Editing a nanobody against prefoldin subunit 1

The target is prefoldin subunit 1 from Micromonas, or possibly one domain of it: MAASEESDAMKQFKELQSKYIETTQRNKRLKDIVLKSKQDIHRAALTGTELSNLPEDIPCYEPVGRSFIREPVATIMSKLQDTVKKAGEEIEKAEGQSVHLQKVLNETETNIRELLAANPGLQEELMKNGYVQ

The starting binder is a nanobody (VHH): EVQLVESGGGLVQPGGSLRLSCAASGFTVYDYWMSWVRQAPGKGLEWVSYIPEGTDSTNYADSVKGRFTISRDNSKNTLYLQMNSLRAEDTASYYCARLSNPVTMEYVWGQGTLVTVSS

Predicted starting complex, target first:
């Protein structure tokens, strides 16, 4: 038997608050993915610019662990193009998900405001339990 | 800069009346959930009244229903609390509060105005 009894409105408030926090954290992770993917594109663009100044037949070497392997300039350029394409696709996917999560955040906040308006006792309960900041 | 400035508190006899004012700046009172909250000496915060954003719906604590009236004047950007039939237990510091974040229950608070109800 629990020592405290919460109103149904308080239980609903905690569920909505938890959903808002979880959705915010997920949206932050998506924004971090976008930032990293943009950095990948930027690095690839810098490398591609340097390679475009070299003759096509000049030997180039890629690090592989603690070693290097020889690669044609054209192969390295193709890998850079693939990196840019994949990072761009990741950005589009993450931004689309982030737009959806922002809608969920707005709806959740609205639901909290409606819960407060419909339940005057909830405000008093929140104050007594130290939720008001 | 967001600010709330209360005025109108003072000493009043039981059965008397006072009108508290809360002048708001830096935001529009009509657009926010506005509240009056009081704190009696040595006690915790007690919710008194609120008016949700964009509405004329008013709500009151049972202890003040029928005696207190919350209102706002949008042309003056000011929130009011009309307090009638005052009792000794109404003695408190009265705060105007704007709900800033309903998820975290974060408010912007005024500095408060003291109401003393005594013979």
């Amino acid at each position: 038997m629990a020592a405290s009894e919460e109103s149904d409105a308080m239980k609903q408030f905690k569920e909505l608050q938890s959903k808002y926090i979880e959705t915010t954290q997920r949206n932050k992770r998506l924004k971090d993915i976008v930032l990293k993917s943009k950095q990948d594109i930027h690095r690839a663009a810098l490398t591609g610019t340097e390679l475009s100044n070299l003759p096509e037949d000049i030997p180039c070497y890629e690090p592989v662990g603690r070693s290097f392997i020889r690669e044609p300039v054209a192969t390295i350029m193709s890998k850079l193009q693939d990196t840019v394409k994949k990072a761009g696709e990741e950005i589009e996917k993450a931004e689309g998900q982030s737009v959806h999560l922002q809608k969920v955040l707005n709806e959740t906040e609205t639901n909290i405001r409606e819960l407060l308006a419909a339940n005057p006792g909830l405000q008093e309960e929140l104050m007594k339990n130290g939720y008001v900041q | 800069e967001v600010q709330l400035v209360e005025s109108g508190g003072g000493l009043v006899q039981p059965g008397g009346s006072l009108r508290l004012s809360c002048a708001a700046s830096g935001f529009t009172v009509y657009d926010y959930w506005m509240s009056w909250v009081r704190q009696a000496p040595g006690k915790g915060l007690e919710w008194v009244s609120y008016i949700p954003e964009g509405t004329d719906s008013t709500n009151y604590a049972d202890s003040v229903k029928g005696r207190f009236t919350i209102s706002r004047d949008n042309s003056k950007n000011t929130l009011y609390l009309q307090m009638n039939s005052l009792r000794a237990e109404d003695t408190a510091s009265y705060y105007c509060a704007r709900l800033s974040n309903p998820v975290t229950m974060e408010y912007v608070w005024g500095q408060g105005t003291l109401v003393t109800v005594s013979s």

The site combines helical target residues Phe13, Gln17 and Tyr20 with a largely helical stretch from Glu109 to Met127 and a tail ending in Val132 and Gln133. The binder's CDR3 loop reaches all three parts, while CDR1, CDR2 and framework residues mostly lie against the later stretch. Numbering is sequential along each chain and follows no antibody scheme. Every structure and outcome here is computed, and none comes from a binding measurement. Each design is made from the best so far, called the parent.

The first design, p.Leu99Ser + p.Val103Ile, scores far below the parent. In the parent's CDR3, Leu99 grazes target Leu116, while Val103 rests against target Tyr20 and Ile112 and hydrogen-bonds to Gln17 through its backbone. The variant has no reliable pose, and the two edits' effects cannot be separated here.

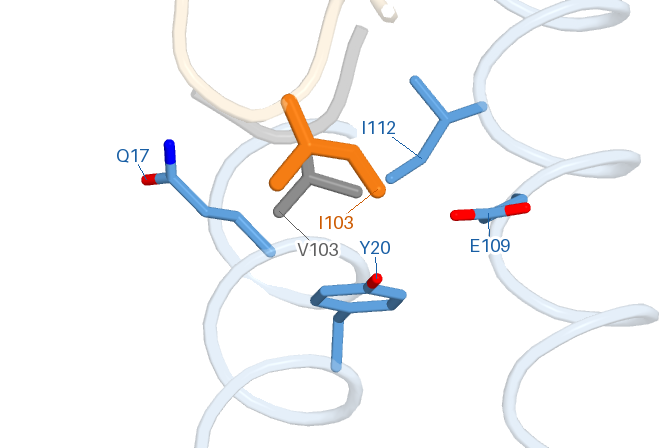
The p.Val103Ile edit near target Gln17, Tyr20 and Ile112, with the old side chain gray, the new one orange and target residues blue. Dashes in these pictures mark polar contacts in a single prediction; the discussion ignores those that don't recur across predictions.

Next, p.Tyr107Asn is predicted to impair binding greatly. Binder Tyr107 lies against target Val132 and forms a backbone hydrogen bond with Gln133. Asparagine keeps the backbone groups, yet the model cannot place this variant confidently, which suggests that the side chain helps hold CDR3 against the tail.

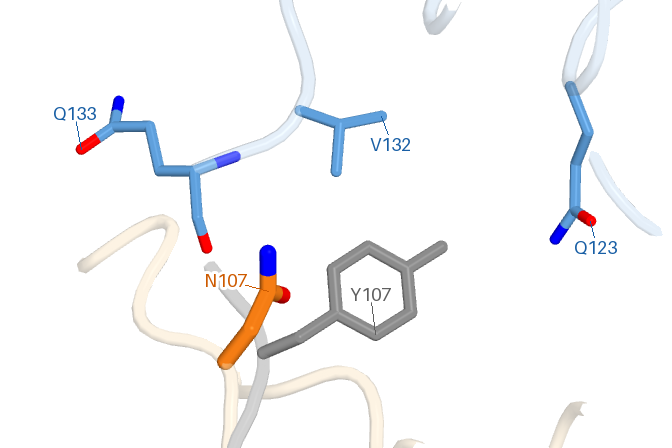
The p.Tyr107Asn variant laid onto the parent's pose, beside target Gln123, Val132 and Gln133.

The combination p.Asn59Phe + p.Pro102Gln + p.Val103Leu + p.Glu106Tyr brings a large predicted loss. Binder Asn59 and Glu106 only skim the target, whereas Pro102 sits against target Glu109 and Arg113, and its neighbour Val103 against Tyr20 and Ile112. No dependable complex emerges, and no single edit can be blamed.

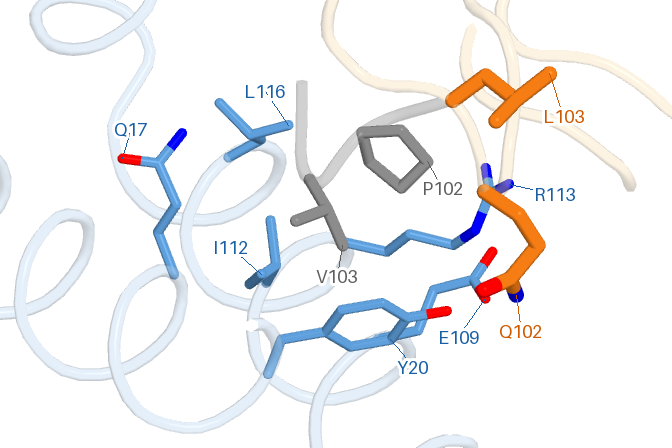
The p.Pro102Gln + p.Val103Leu edits laid onto the parent's pose, near target Tyr20, Glu109, Ile112 and Arg113.

With p.Tyr107Asp, the nanobody is far less likely to bind, by the model. Its placement is again uncertain. Aspartate, like asparagine, is short and polar, and probably a poor substitute for a ring against the nonpolar target Val132.

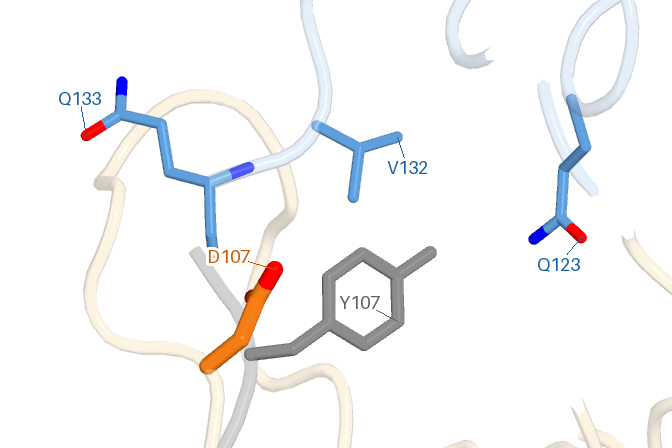
The p.Tyr107Asp variant overlaid on the parent's pose, with target Gln123, Val132 and Gln133.

The single edit p.Leu99Val scores far below the parent. No convincing pose remains, a result that leucine's light contact with target Leu116 does not explain. Binder Leu99 may instead support the shape of CDR3.

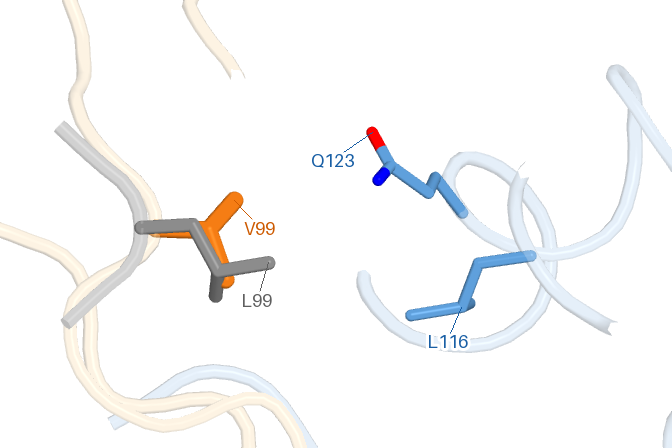
The p.Leu99Val edit beside target Leu116 and Gln123.

In CDR2, p.Glu53Trp is predicted to improve binding and becomes the parent. Glutamate forms a salt bridge with target Arg113. Tryptophan gives that up but still lies against the arginine and also reaches Leu116, so a broad ring may be worth more here than a charge pair. Elsewhere, binder Tyr107 gains a hydrogen bond to target Gln123.

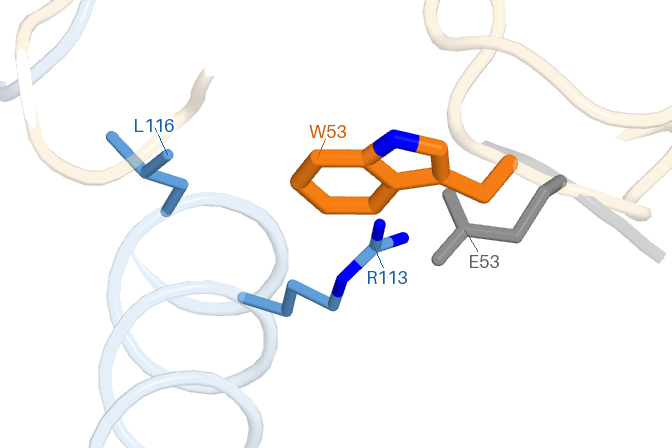
The p.Glu53Trp edit beside target Arg113 and Leu116.

Applied to this parent, p.Val103Leu + p.Met105Gly gives a large predicted loss. Binder Met105 nestles among target Phe13, Leu116 and Leu126, and Val103 meets target Tyr20 and Ile112. The variant cannot be placed reliably. Glycine removes a hydrophobic side chain and loosens the backbone, a plausible cause, though the new leucine may contribute.

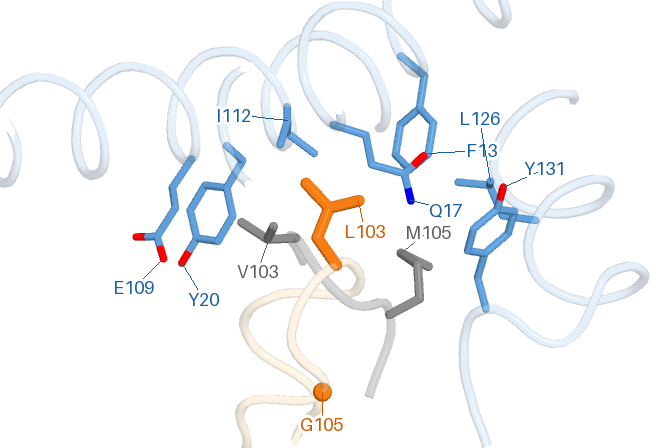
The p.Val103Leu + p.Met105Gly edits among target Phe13, Tyr20, Ile112 and Leu126.

The pair p.Thr104Arg + p.Tyr107Lys is predicted to impair binding severely. Binder Thr104 only brushes target Gln17 and Tyr131, but Tyr107 hydrogen-bonds to target Gln123 and contacts Val132. The model finds no trustworthy arrangement for the variant, perhaps because of the missing ring, the added positive charges or both.

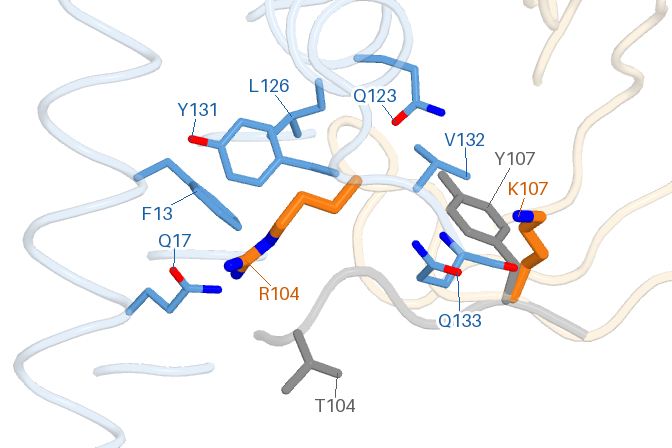
The p.Thr104Arg + p.Tyr107Lys variant laid onto the parent's pose, near target Gln17, Gln123, Tyr131 and Val132.

A design carrying p.Asn59Trp + p.Tyr107Leu scores far below the parent. Its pose is unresolved. Leucine is nonpolar but lacks the ring and hydroxyl that tyrosine offers near target Val132 and Gln123, so hydrophobicity alone may not suffice. The bulky tryptophan, replacing an asparagine that just reaches target Pro120, could also be responsible.

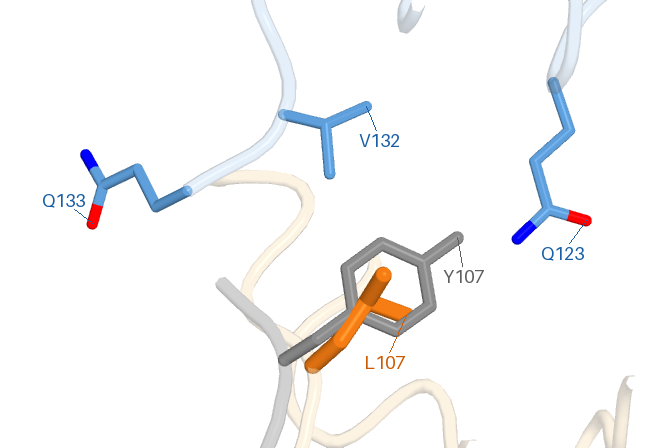
The p.Tyr107Leu edit with target Gln123, Val132 and Gln133.

Back in CDR2, p.Tyr50Val makes the nanobody far less likely to bind, by the model. Tyrosine rests against target Gln123, which valine hardly reaches. That contact may matter in this parent, or valine's branching close to the backbone may suit the position poorly.

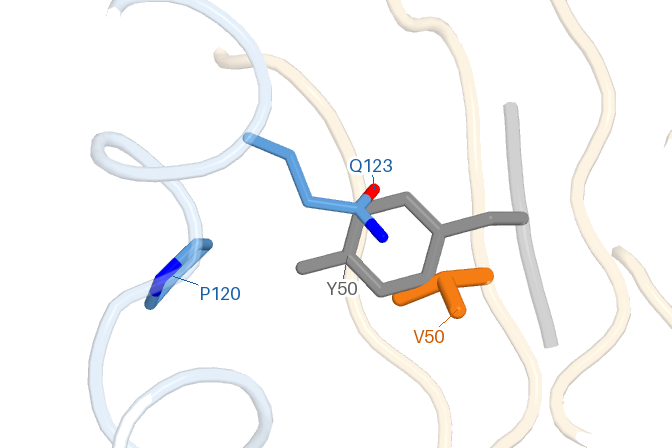
The p.Tyr50Val edit near target Pro120 and Gln123.

On its own, p.Val103Ile scores about level with the parent and is not kept. The backbone bond to target Gln17 and the contact with Tyr20 persist, while contact with Ile112 gives way to Glu109. This tolerance points to p.Leu99Ser as the likelier problem in the first design.

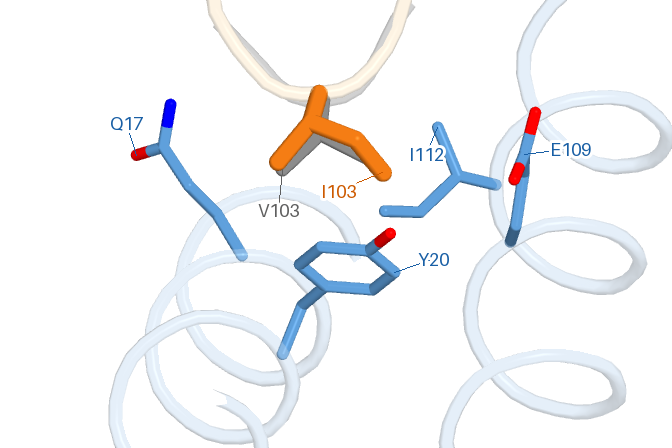
The p.Val103Ile edit among target Gln17, Tyr20, Glu109 and Ile112.

The set p.Trp33Tyr + p.Gly54Lys + p.Pro102Val + p.Val103Ile yields a predicted gain, and all four edits carry forward. In CDR1, Trp33 contacts target Leu116 and Ala117, whereas tyrosine keeps Leu116 and hydrogen-bonds to Gln123. Binder Val102 retains proline's contacts with target Glu109 and Arg113 and adds the hydrophobic Ile112 and Leu116. Binder Ile103 holds target Gln17 and Tyr20 but loses Ile112, and position 54 makes no lasting contact either way. Binder Tyr50 and Pro52 also pick up target Pro120 and Ala117, respectively. The new hydrogen bond and fuller packing may both help, but no edit can be credited alone.

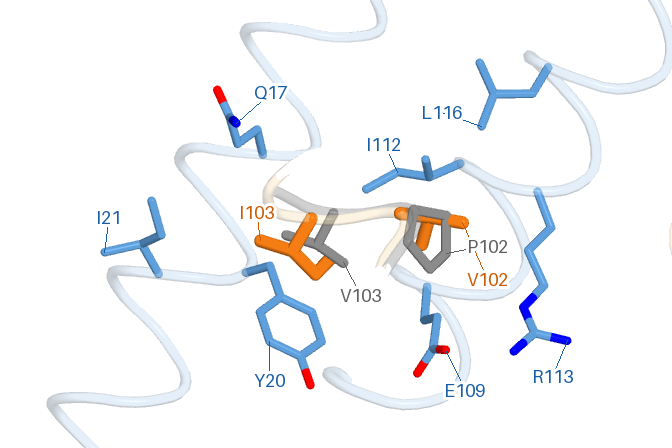
The p.Pro102Val + p.Val103Ile edits with target Gln17, Tyr20, Glu109, Ile112, Arg113 and Leu116.

Next, p.Tyr50Gly + p.Glu106Arg scores above the parent and replaces it. Glycine gives up tyrosine's contact with target Pro120 and its hydrogen bond to the Ala117 backbone. Arginine settles against target Gln133, which glutamate only grazes, and binder Met105 and Tyr107 gain contacts with target Val132 and Met127, respectively. A closer fit around the tail may offset what glycine loses. Tyr50 is evidently dispensable in this setting, although the different parent and the accompanying edit prevent a direct comparison with valine.

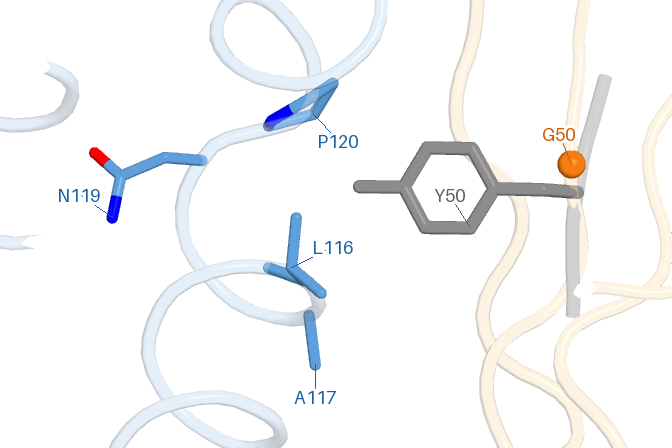
The p.Tyr50Gly edit near target Leu116, Ala117, Asn119 and Pro120.

In CDR1, p.Tyr33Phe leaves predicted binding about the same, so the parent stays. Phenylalanine loses the hydrogen bond to target Gln123 but still lies against that residue and adds Leu116. The hydroxyl appears optional.

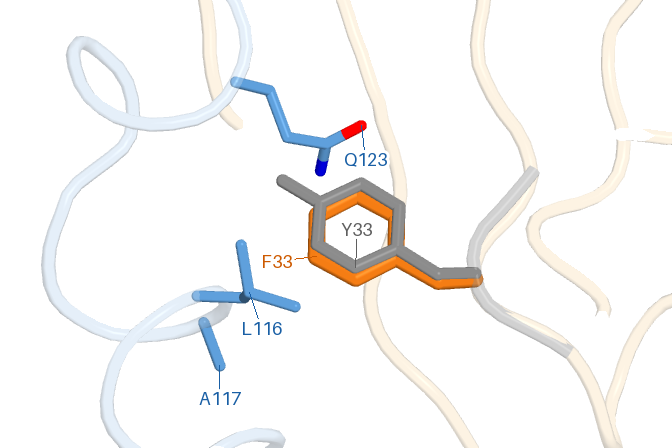
The p.Tyr33Phe edit beside target Leu116, Ala117 and Gln123.

The reversion p.Ile103Val scores roughly even with the parent and is not carried forward. Both residues contact target Tyr20 and bond to Gln17 through the backbone, which may explain the tie. Binder Val102 loses its contact with target Glu109 at no evident cost.

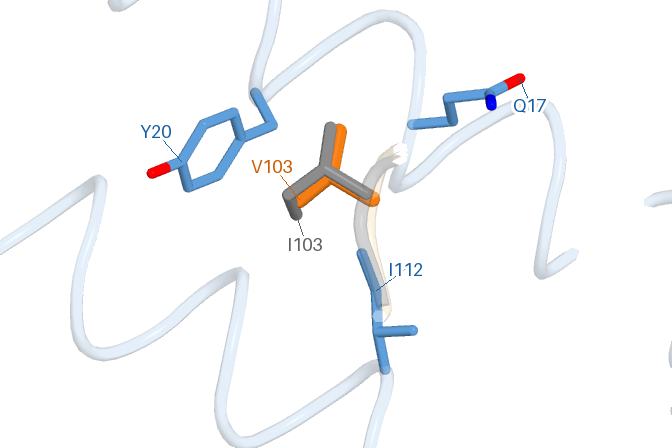
The p.Ile103Val edit with target Gln17, Tyr20 and Ile112.

Together, p.Val102Ile + p.Ile103Val are predicted to impair binding, and the parent stands. Binder Ile102 meets the same target residues as valine, while Val103 keeps target Gln17 and Tyr20 and adds Ile21. These contacts do not explain the loss. Since the reversion alone is neutral, the larger side chain at 102 is the likelier cause, at least in this pairing.

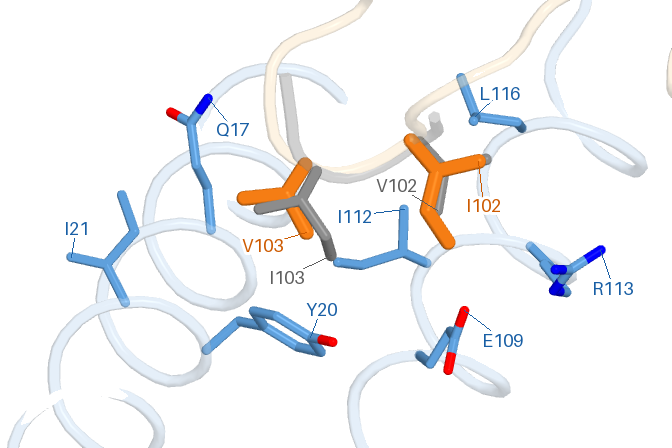
The p.Val102Ile + p.Ile103Val edits among target Tyr20, Ile21, Glu109, Ile112, Arg113 and Leu116.

The best design overall carries p.Trp33Tyr + p.Tyr50Gly + p.Glu53Trp + p.Gly54Lys + p.Pro102Val + p.Val103Ile + p.Glu106Arg. It scores far above the starting nanobody, and its interface is predicted with confidence.

Its sequence is: EVQLVESGGGLVQPGGSLRLSCAASGFTVYDYYMSWVRQAPGKGLEWVSGIPWKTDSTNYADSVKGRFTISRDNSKNTLYLQMNSLRAEDTASYYCARLSNVITMRYVWGQGTLVTVSS

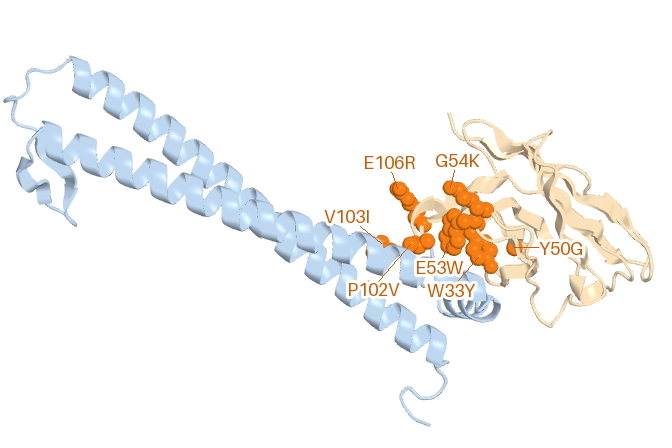
The whole final complex, with the target pale blue, the binder pale orange and side chains that differ from the start as orange spheres.

Against this target, the predictions favor a largely hydrophobic CDR3 with backbone hydrogen bonds to target Gln17 and Gln133. On the binder, that means valine at 102 against target Ile112 and Leu116, valine or isoleucine at 103 against Tyr20, methionine at 105 among Phe13, Leu116 and Leu126, and tyrosine at 107 beside Gln123, Met127 and Val132. They also favor tryptophan at 53 over target Arg113 and Leu116, and accept tyrosine or phenylalanine at 33. The binder's framework residues Val37, Trp47 and Trp109 contribute contacts but are never varied.

The edits to avoid, by the model, are shortening binder Leu99, putting a small polar residue at 107 and probably enlarging Val102 or stripping the side chain from Met105. Position 50 calls for care: valine brings a large predicted loss in one parent, while glycine, paired with arginine at 106, is part of a predicted gain in another.